Client: A leucine stands out amid the acidic residues of a long loop on this target, a DUF1877 family protein from Actinomycetes. The target sequence is: MSINGNWLRVTPAELARAKDDLDWAEEFVQAAVAAEDERLCGTDKAWQAFEFLLERRGFDIEIAYGAESFVETPDLDPDDEEFVEPEVDWGYGPPRYLTPEQVATAATELAGLTEDDLIRGVDPAELTRAQIYPDVWDRPDELRWVTHHLPYVQDYFAAAAKDGDAIICWLD

My starting design is a 73-residue minibinder: SKEVMEYLREKLGEARYMVENLGTEEEKEKFREKARKLFKLALEGKTDSEEFKEIVAQARRLAFAVMIRVKLQ

Co-folded model of the target and the binder:
Amino acid sequence: MSINGNWLRVTPAELARAKDDLDWAEEFVQAAVAAEDERLCGTDKAWQAFEFLLERRGFDIEIAYGAESFVETPDLDPDDEEFVEPEVDWGYGPPRYLTPEQVATAATELAGLTEDDLIRGVDPAELTRAQIYPDVWDRPDELRWVTHHLPYVQDYFAAAAKDGDAIICWLD
Amino acid sequence: SKEVMEYLREKLGEARYMVENLGTEEEKEKFREKARKLFKLALEGKTDSEEFKEIVAQARRLAFAVMIRVKLQ
Repeated sequence: MSINGNWLRVTPAELARAKDDLDWAEEFVQAAVAAEDERLCGTDKAWQAFEFLLERRGFDIEIAYGAESFVETPDLDPDDEEFVEPEVDWGYGPPRYLTPEQVATAATELAGLTEDDLIRGVDPAELTRAQIYPDVWDRPDELRWVTHHLPYVQDYFAAAAKDGDAIICWLD
Repeated sequence: SKEVMEYLREKLGEARYMVENLGTEEEKEKFREKARKLFKLALEGKTDSEEFKEIVAQARRLAFAVMIRVKLQ
């Protein structure tokens, strides 16, 4: 069993519709998956490691997880133990999204990177200590397995930015 | 302060759901300790600090570790 990172490029109108009606959004995304829609992309199991490497480079936009939540969550009061059931779960958590502005910013920042940039100075043991899924970082060349996604991610974000798209993000 | 609470909710609300629904009591307490530190730092206006950013990342990773342990077993 595995956990895969997924993206679907959507127009601003489609994002607005998704924010208004998450049941529609789930059906929309599942139809795109079933159709193998060209707007789909993903990083397979590399989603968390890819995000970790970007975080190390100073990226503030969480592109693999998604920066924005669709669902309202309770305030973080450390003394408030009110337990709230998850409203939406698309496999391994609720969906999140990136706005067109976040996509455009991320596309620019990604375009300036090489695969070597992502791993320069990285000790794989850092990922193990941070409990990054999947637990494979004691093997040789696993960081390269992660960074091989970079050209595809760069192309995907560049195309999305050119069209003014947002991106829906989920783990399943 | 309302703005602080909204910012933290946007950053960590889903992580809190994962840990509070799926976590052991030990994992829940670890998350709550991190949330208390973040709340204190945010009230001190330190949301741009490296300490704040690192604790956010740690809290989120704890939530994913909890979710992975439960759902992949």

Consultant: That is target Leu76. Binder helices 1 and 2 meet its loop, while helix 3 lies against a patch that includes target Trp47, Tyr92 and Tyr133. All structures and binding effects here are computed estimates, untested by experiment. Each step makes substitutions in the baseline, meaning the best binder so far.

Client: Does Glu14→Met + Phe64→Ala disrupt the binder's association with the target?

Consultant: Yes, association is predicted to be severely disrupted. In the baseline, Glu14 on helix 1 hydrogen-bonds to target Ser69 and forms a salt bridge with target Arg96. Phe64 on helix 3 rests against target Trp47, Tyr65 and Leu171. The variant cannot be placed reliably, so its contacts are unknown. Removing a large ring from a hydrophobic patch is plausibly costly, but the substitutions cannot be judged separately. Neither is kept.

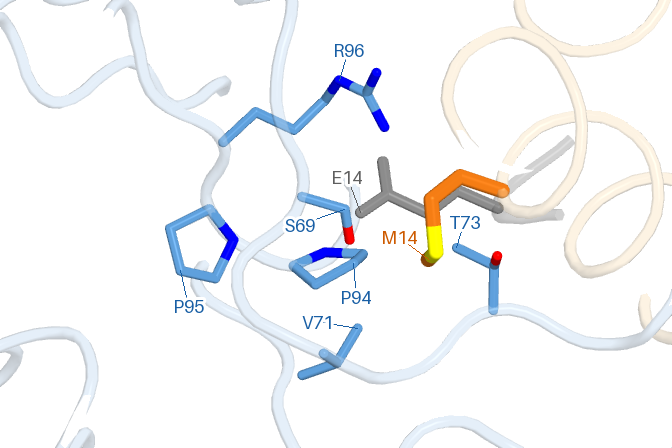
Binder Glu14→Met near target Ser69, Pro94 and Arg96, with the old side chain gray, the new one orange and target residues blue. The close-ups each come from a single predicted structure, whose polar contacts are dashed; some don't hold up in repeat predictions, and the text doesn't count them.

Client: Should Phe31→Asp + Phe39→Gln be considered a downgrade from the baseline?

Consultant: Yes, a predicted downgrade, so the starting design stays. On helix 2, Phe31 grazes target Leu76 and Phe39 leans on target Pro78. No dependable bound arrangement emerges for the variant. Polar side chains probably cover these nonpolar residues poorly, and aspartate also brings negative charge toward an acidic loop.

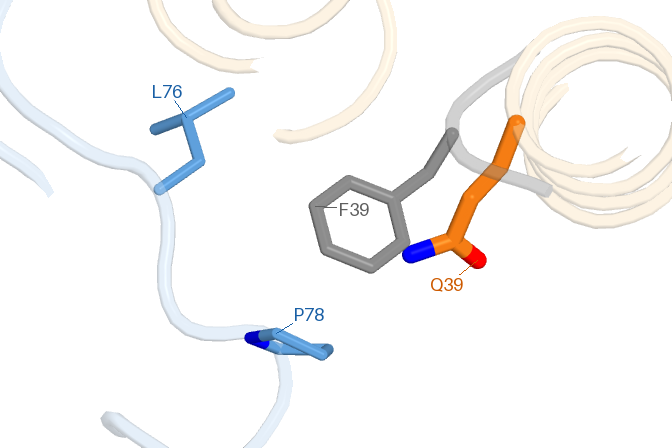
Binder Phe39→Gln beside target Leu76 and Pro78.

Client: Does Glu10→Lys impair binding to the target?

Consultant: No, it greatly improves predicted binding. Glu10 on helix 1 has no lasting contact, whereas lysine forms a salt bridge with target Glu68 and its backbone hydrogen-bonds to target Arg96. Elsewhere, binder Phe31 settles onto target Leu76, while binder Met5 leaves target Asp77. The charge reversal likely turns repulsion from an acidic surface into attraction. Lys10 joins the baseline.

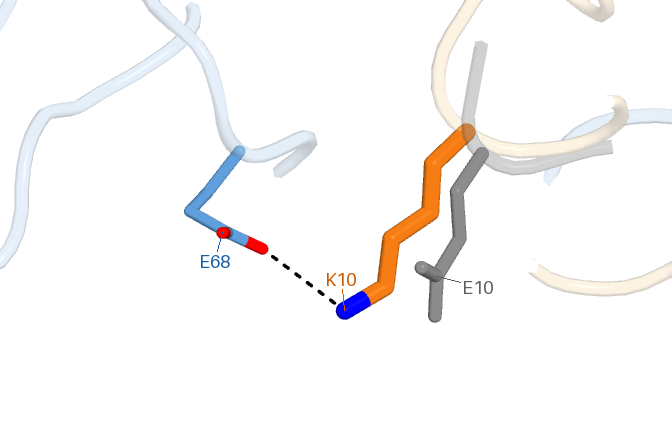
Binder Glu10→Lys beside target Glu68.

Client: Does Lys53→Met + Arg60→Glu disrupt association?

Consultant: Yes, the modeled association is disrupted, and the pair is dropped. Both positions are on helix 3. Lys53 pairs with target Asp60, which methionine scarcely reaches. Arg60 bridges to target Glu55 and Glu62 and lies against target Tyr65. Glutamate gains a salt bridge with target Arg96, but sits near the like charge of target Glu62. Some contacts with the long loop also disappear. Together, the changes suggest that this acidic patch prefers positive partners.

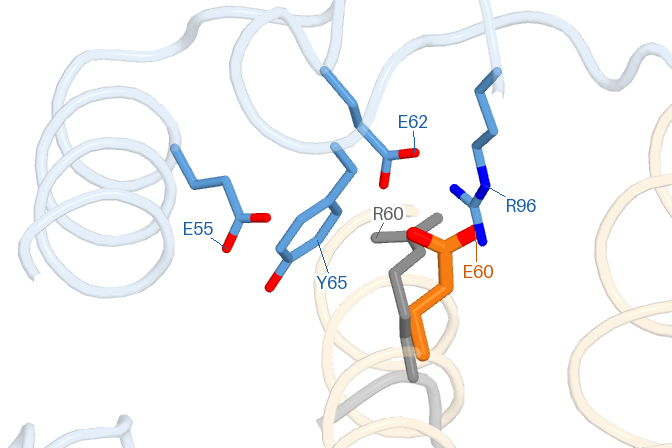
Binder Arg60→Glu among target Glu55, Glu62, Tyr65 and Arg96.

Client: I would like to know whether Tyr17→Met is a downgrade.

Consultant: No, a predicted upgrade. Tyr17 on helix 1 lies against target Phe83, Glu85 and Pro86, while methionine reaches target Pro74 and Val84. A flexible, nonpolar chain may fit this stretch of loop better than a rigid ring. The gain comes despite losses elsewhere, including the salt bridge from binder Lys53 to target Asp60. Met17 is carried forward.

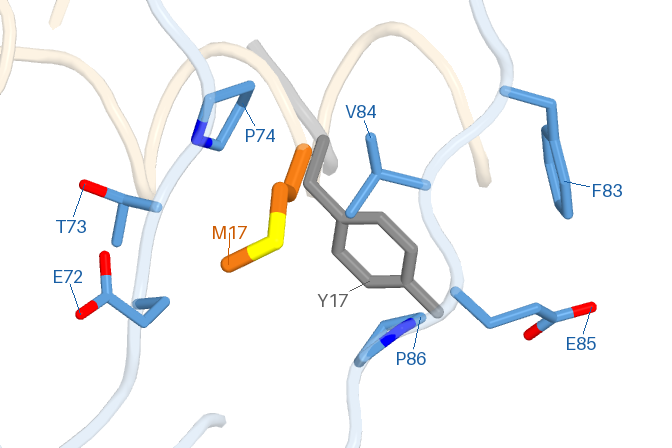
Binder Tyr17→Met near target Pro74, Phe83, Val84 and Pro86.

Client: Does Arg16→Asn + Arg61→Val impair binding?

Consultant: Yes, binding is expected to be impaired, so both arginines stay. Arg16 on helix 1 rests on target Pro74 and hydrogen-bonds to the backbone of target Asp75 and Asp80; the shorter asparagine only meets target Leu76. Arg61 on helix 3 contacts target Phe52 and pairs with target Glu55; valine touches target Gln131 instead. Lost reach and lost charge could each contribute.

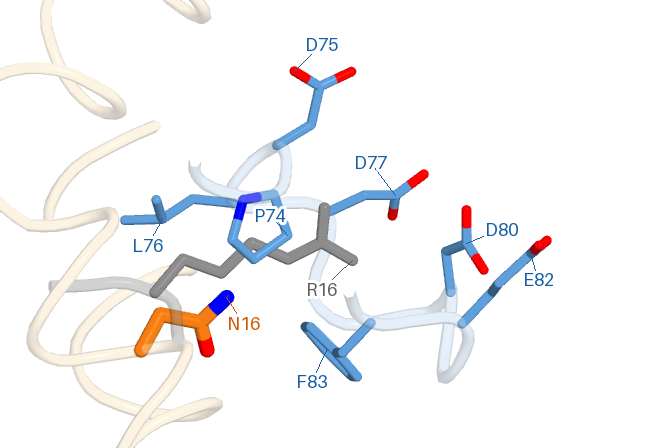
Binder Arg16→Asn near target Pro74, Asp75, Leu76 and Asp80.

Client: Does Arg36→Ile disrupt association?

Consultant: No, predicted association is essentially unaffected. Arg36 on helix 2 touches target Pro78, and isoleucine finds no consistent partner, so that contact appears dispensable. With nothing gained, the baseline keeps Arg36.

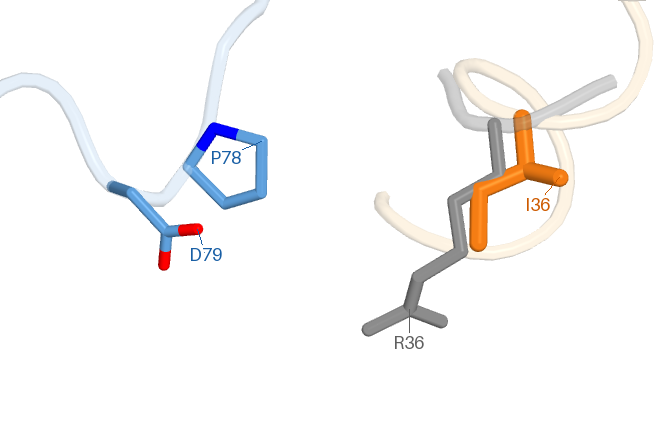
Binder Arg36→Ile beside target Pro78 and Asp79.

Client: Should I regard Lys10→Tyr + Ile68→Lys as a downgrade?

Consultant: Yes, a large one in the predictions, and neither is adopted. Tyrosine still touches target Glu68, but a hydrogen bond replaces the salt bridge. On binder helix 3, Ile68 sits against target Ile3 and Tyr133. Lysine keeps those neighbors while bringing a charge into hydrophobic surroundings, where shedding water is probably costly. Binder Lys11 also loses its hydrogen bond to target Asp60. Either substitution could account for much of the decline.

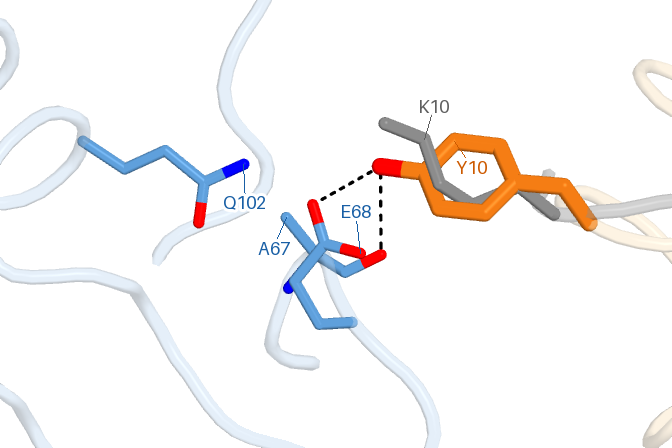
Binder Lys10→Tyr near target Ala67, Glu68 and Gln102.

Client: Does Lys11→Thr impair binding?

Consultant: Yes, computed binding is impaired. From helix 1, Lys11 hydrogen-bonds to the backbone of target Asp60 and forms a salt bridge with target Glu62. Threonine, short and neutral, holds neither. New loop contacts from binder Arg9, Arg16 and Ala35 apparently do not compensate, and Lys11 stays.

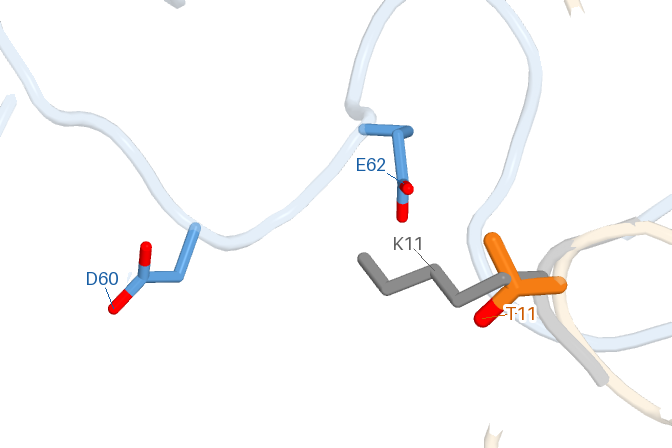
Binder Lys11→Thr beside target Asp60 and Glu62.

Client: Does Ala65→Ser disrupt association?

Consultant: No, modeled association is about the same. Ala65 on helix 3 only brushes target Gln131, and serine's hydroxyl finds no stable partner on the target. Binder Leu72 loses contact with target Tyr133 at no evident cost. Either small residue seems acceptable, and the baseline retains alanine.

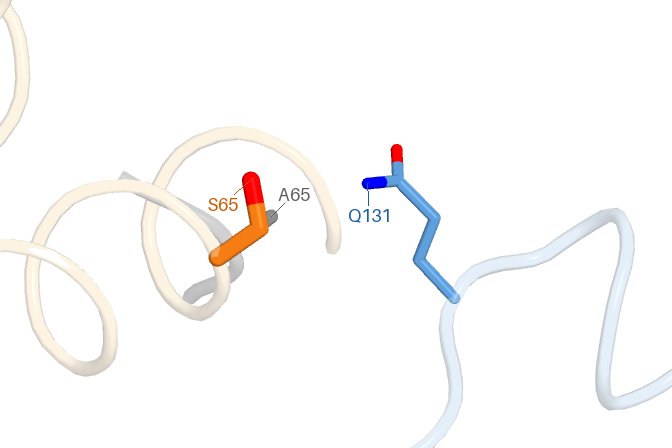
Binder Ala65→Ser beside target Gln131.

Client: Is the Leu12→Val variant a downgrade from the baseline?

Consultant: Yes, a predicted downgrade, so Leu12 remains. Both side chains reach from helix 1 to target Leu76, so that contact alone does not explain it. Elsewhere, binder Lys11 loosens its hold on target Asp60 and Glu62. Valine branches next to the backbone and favors helices less than leucine does, which may alter how this helix sits.

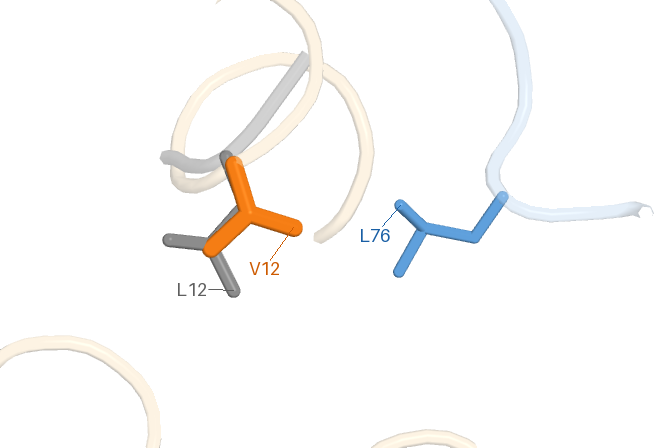
Binder Leu12→Val beside target Leu76.

Client: Does Arg16→Tyr impair binding?

Consultant: No, predicted binding is left intact. Tyrosine preserves the contact with target Pro74 and the hydrogen bond to the backbone of target Asp80. It gives up the bond to target Asp75 but adds packing against target Leu76. Reach and hydrogen bonding may therefore matter more here than charge. The baseline continues with Arg16.

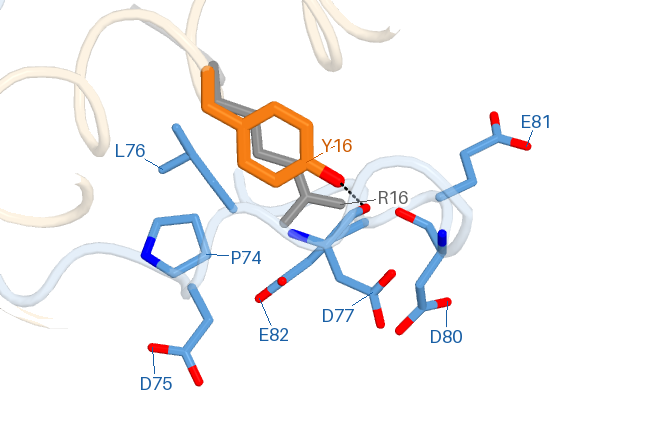
Binder Arg16→Tyr near target Pro74, Asp75, Leu76 and Asp80.

Client: Does Glu14→Leu + Phe64→Tyr disrupt association?

Consultant: No, association is predicted to be promoted, and both enter the baseline. Leucine gives up glutamate's hydrogen bond and salt bridge, but nestles against target Ser69, Thr73, Pro94 and Arg96. Tyrosine keeps the ring against target Trp47, Tyr65 and Leu171 and adds a hydrogen bond to target Arg96, which thus still has a polar partner. Neither substitution can take sole credit. Since Glu14→Met + Phe64→Ala also makes binder position 14 nonpolar, the contrast suggests, without proving it, that the ring matters.

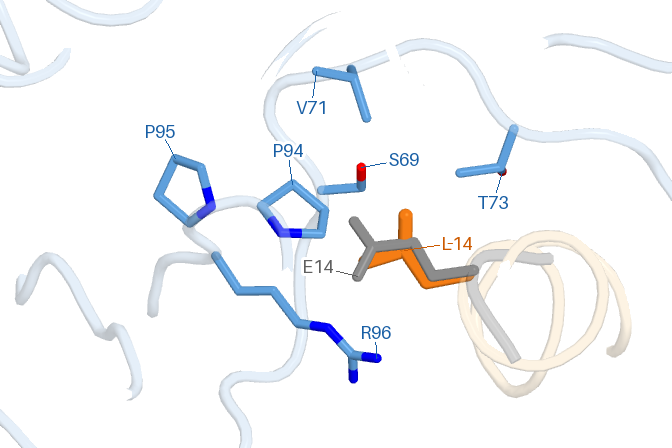
Binder Glu14→Leu among target Ser69, Thr73, Pro94 and Arg96.

Client: Would Arg16→Ala count as a downgrade?

Consultant: Yes, a computed downgrade, and it is set aside. Alanine just grazes target Leu76, losing arginine's contact with target Pro74 and its hydrogen bonds to the loop backbone. Binder Arg9 gains a salt bridge with target Asp75, apparently too little to compensate. Taken with the tyrosine and asparagine variants, this points to a need for a long side chain that can donate a hydrogen bond.

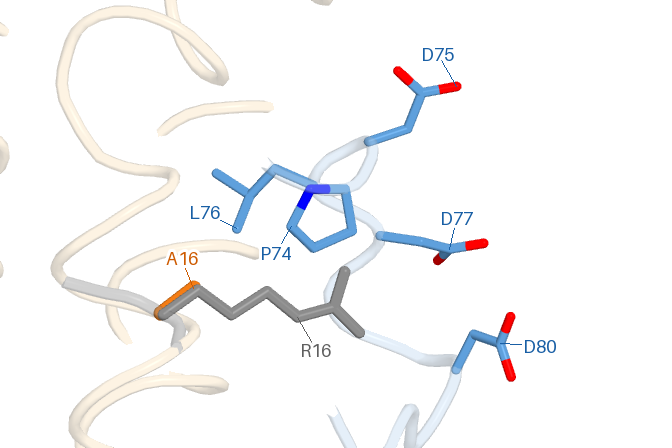
Binder Arg16→Ala near target Pro74, Asp75, Leu76 and Asp80.

Client: Does Leu12→Ile impair binding?

Consultant: Yes, predicted binding is severely impaired, so leucine stays. Isoleucine still meets target Leu76, but binder Met5 and Arg9 no longer pack against target Asp75, and binder Lys11 loses its hydrogen bond to target Asp60. Isoleucine matches leucine in size yet branches like valine, so shape is the likely problem. The contacts do not fully explain so large a drop.

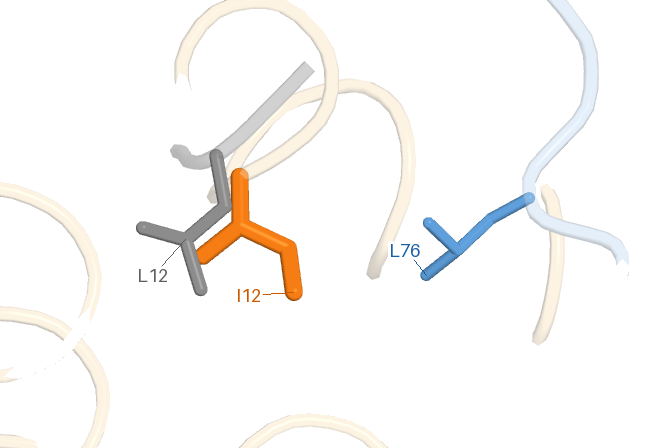
Binder Leu12→Ile beside target Leu76.

Client: Does Met5→His disrupt association?

Consultant: No, association is expected to be essentially unaffected. Near the start of helix 1, both side chains lie against target Asp75 and Asp77, and histidine adds a hydrogen bond to the former. Binder Lys53 regains its salt bridge with target Asp60, while binder Lys11 loses its hydrogen bond there. The gains and losses may cancel, and Met5 is retained.

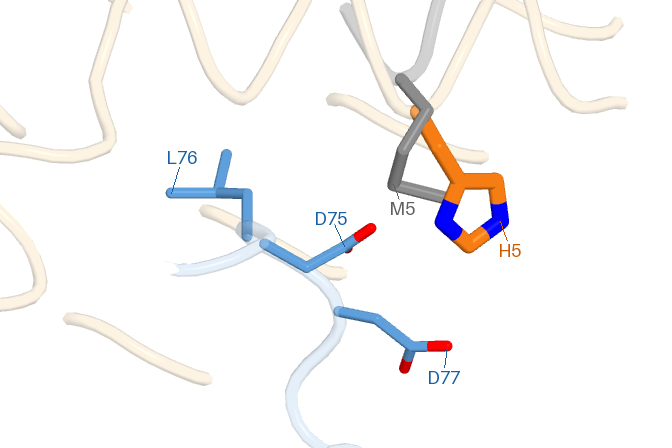
Binder Met5→His near target Asp75, Leu76 and Asp77.

Client: Which design comes out best overall?

Consultant: The one carrying Glu10→Lys + Glu14→Leu + Tyr17→Met + Phe64→Tyr. It is predicted to bind far better than the start, with a confidently modeled interface. Its sequence is: SKEVMEYLRKKLGLARMMVENLGTEEEKEKFREKARKLFKLALEGKTDSEEFKEIVAQARRLAYAVMIRVKLQ

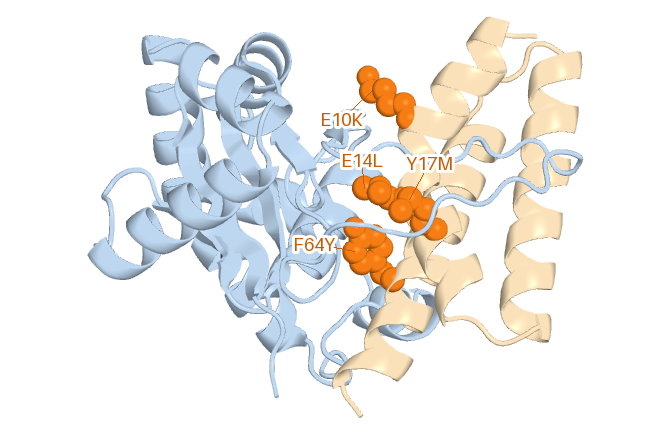
The whole final complex, with the target pale blue, the binder pale orange and side chains that differ from the start as orange spheres.

Client: What does this target want from a binder?

Consultant: The predictions favor long, positive side chains facing its acidic residues: binder Lys10 at target Glu68, binder Lys11 at target Asp60 and Glu62, and binder Arg60 and Arg61 around target Glu55, though those arginines are only altered in paired substitutions.

Along the loop, they favor binder Leu12 against target Leu76, flexible Met17, and a long hydrogen-bond donor such as arginine or tyrosine at binder position 16. Paired substitutions also support binder Phe31 and Phe39 against the loop, nonpolar Leu14 together with aromatic Tyr64 around target Arg96, and hydrophobic binder Ile68 against target Ile3 and Tyr133. Binder positions 5, 36 and 65 tolerate the alternatives tried.

The predictions argue against placing acids opposite acids, putting valine or isoleucine at binder position 12, or shortening binder residues 11 and 16. Less directly, they disfavor removing the binder's phenylalanine rings without an aromatic replacement, or putting a charge against the target's hydrophobic patch.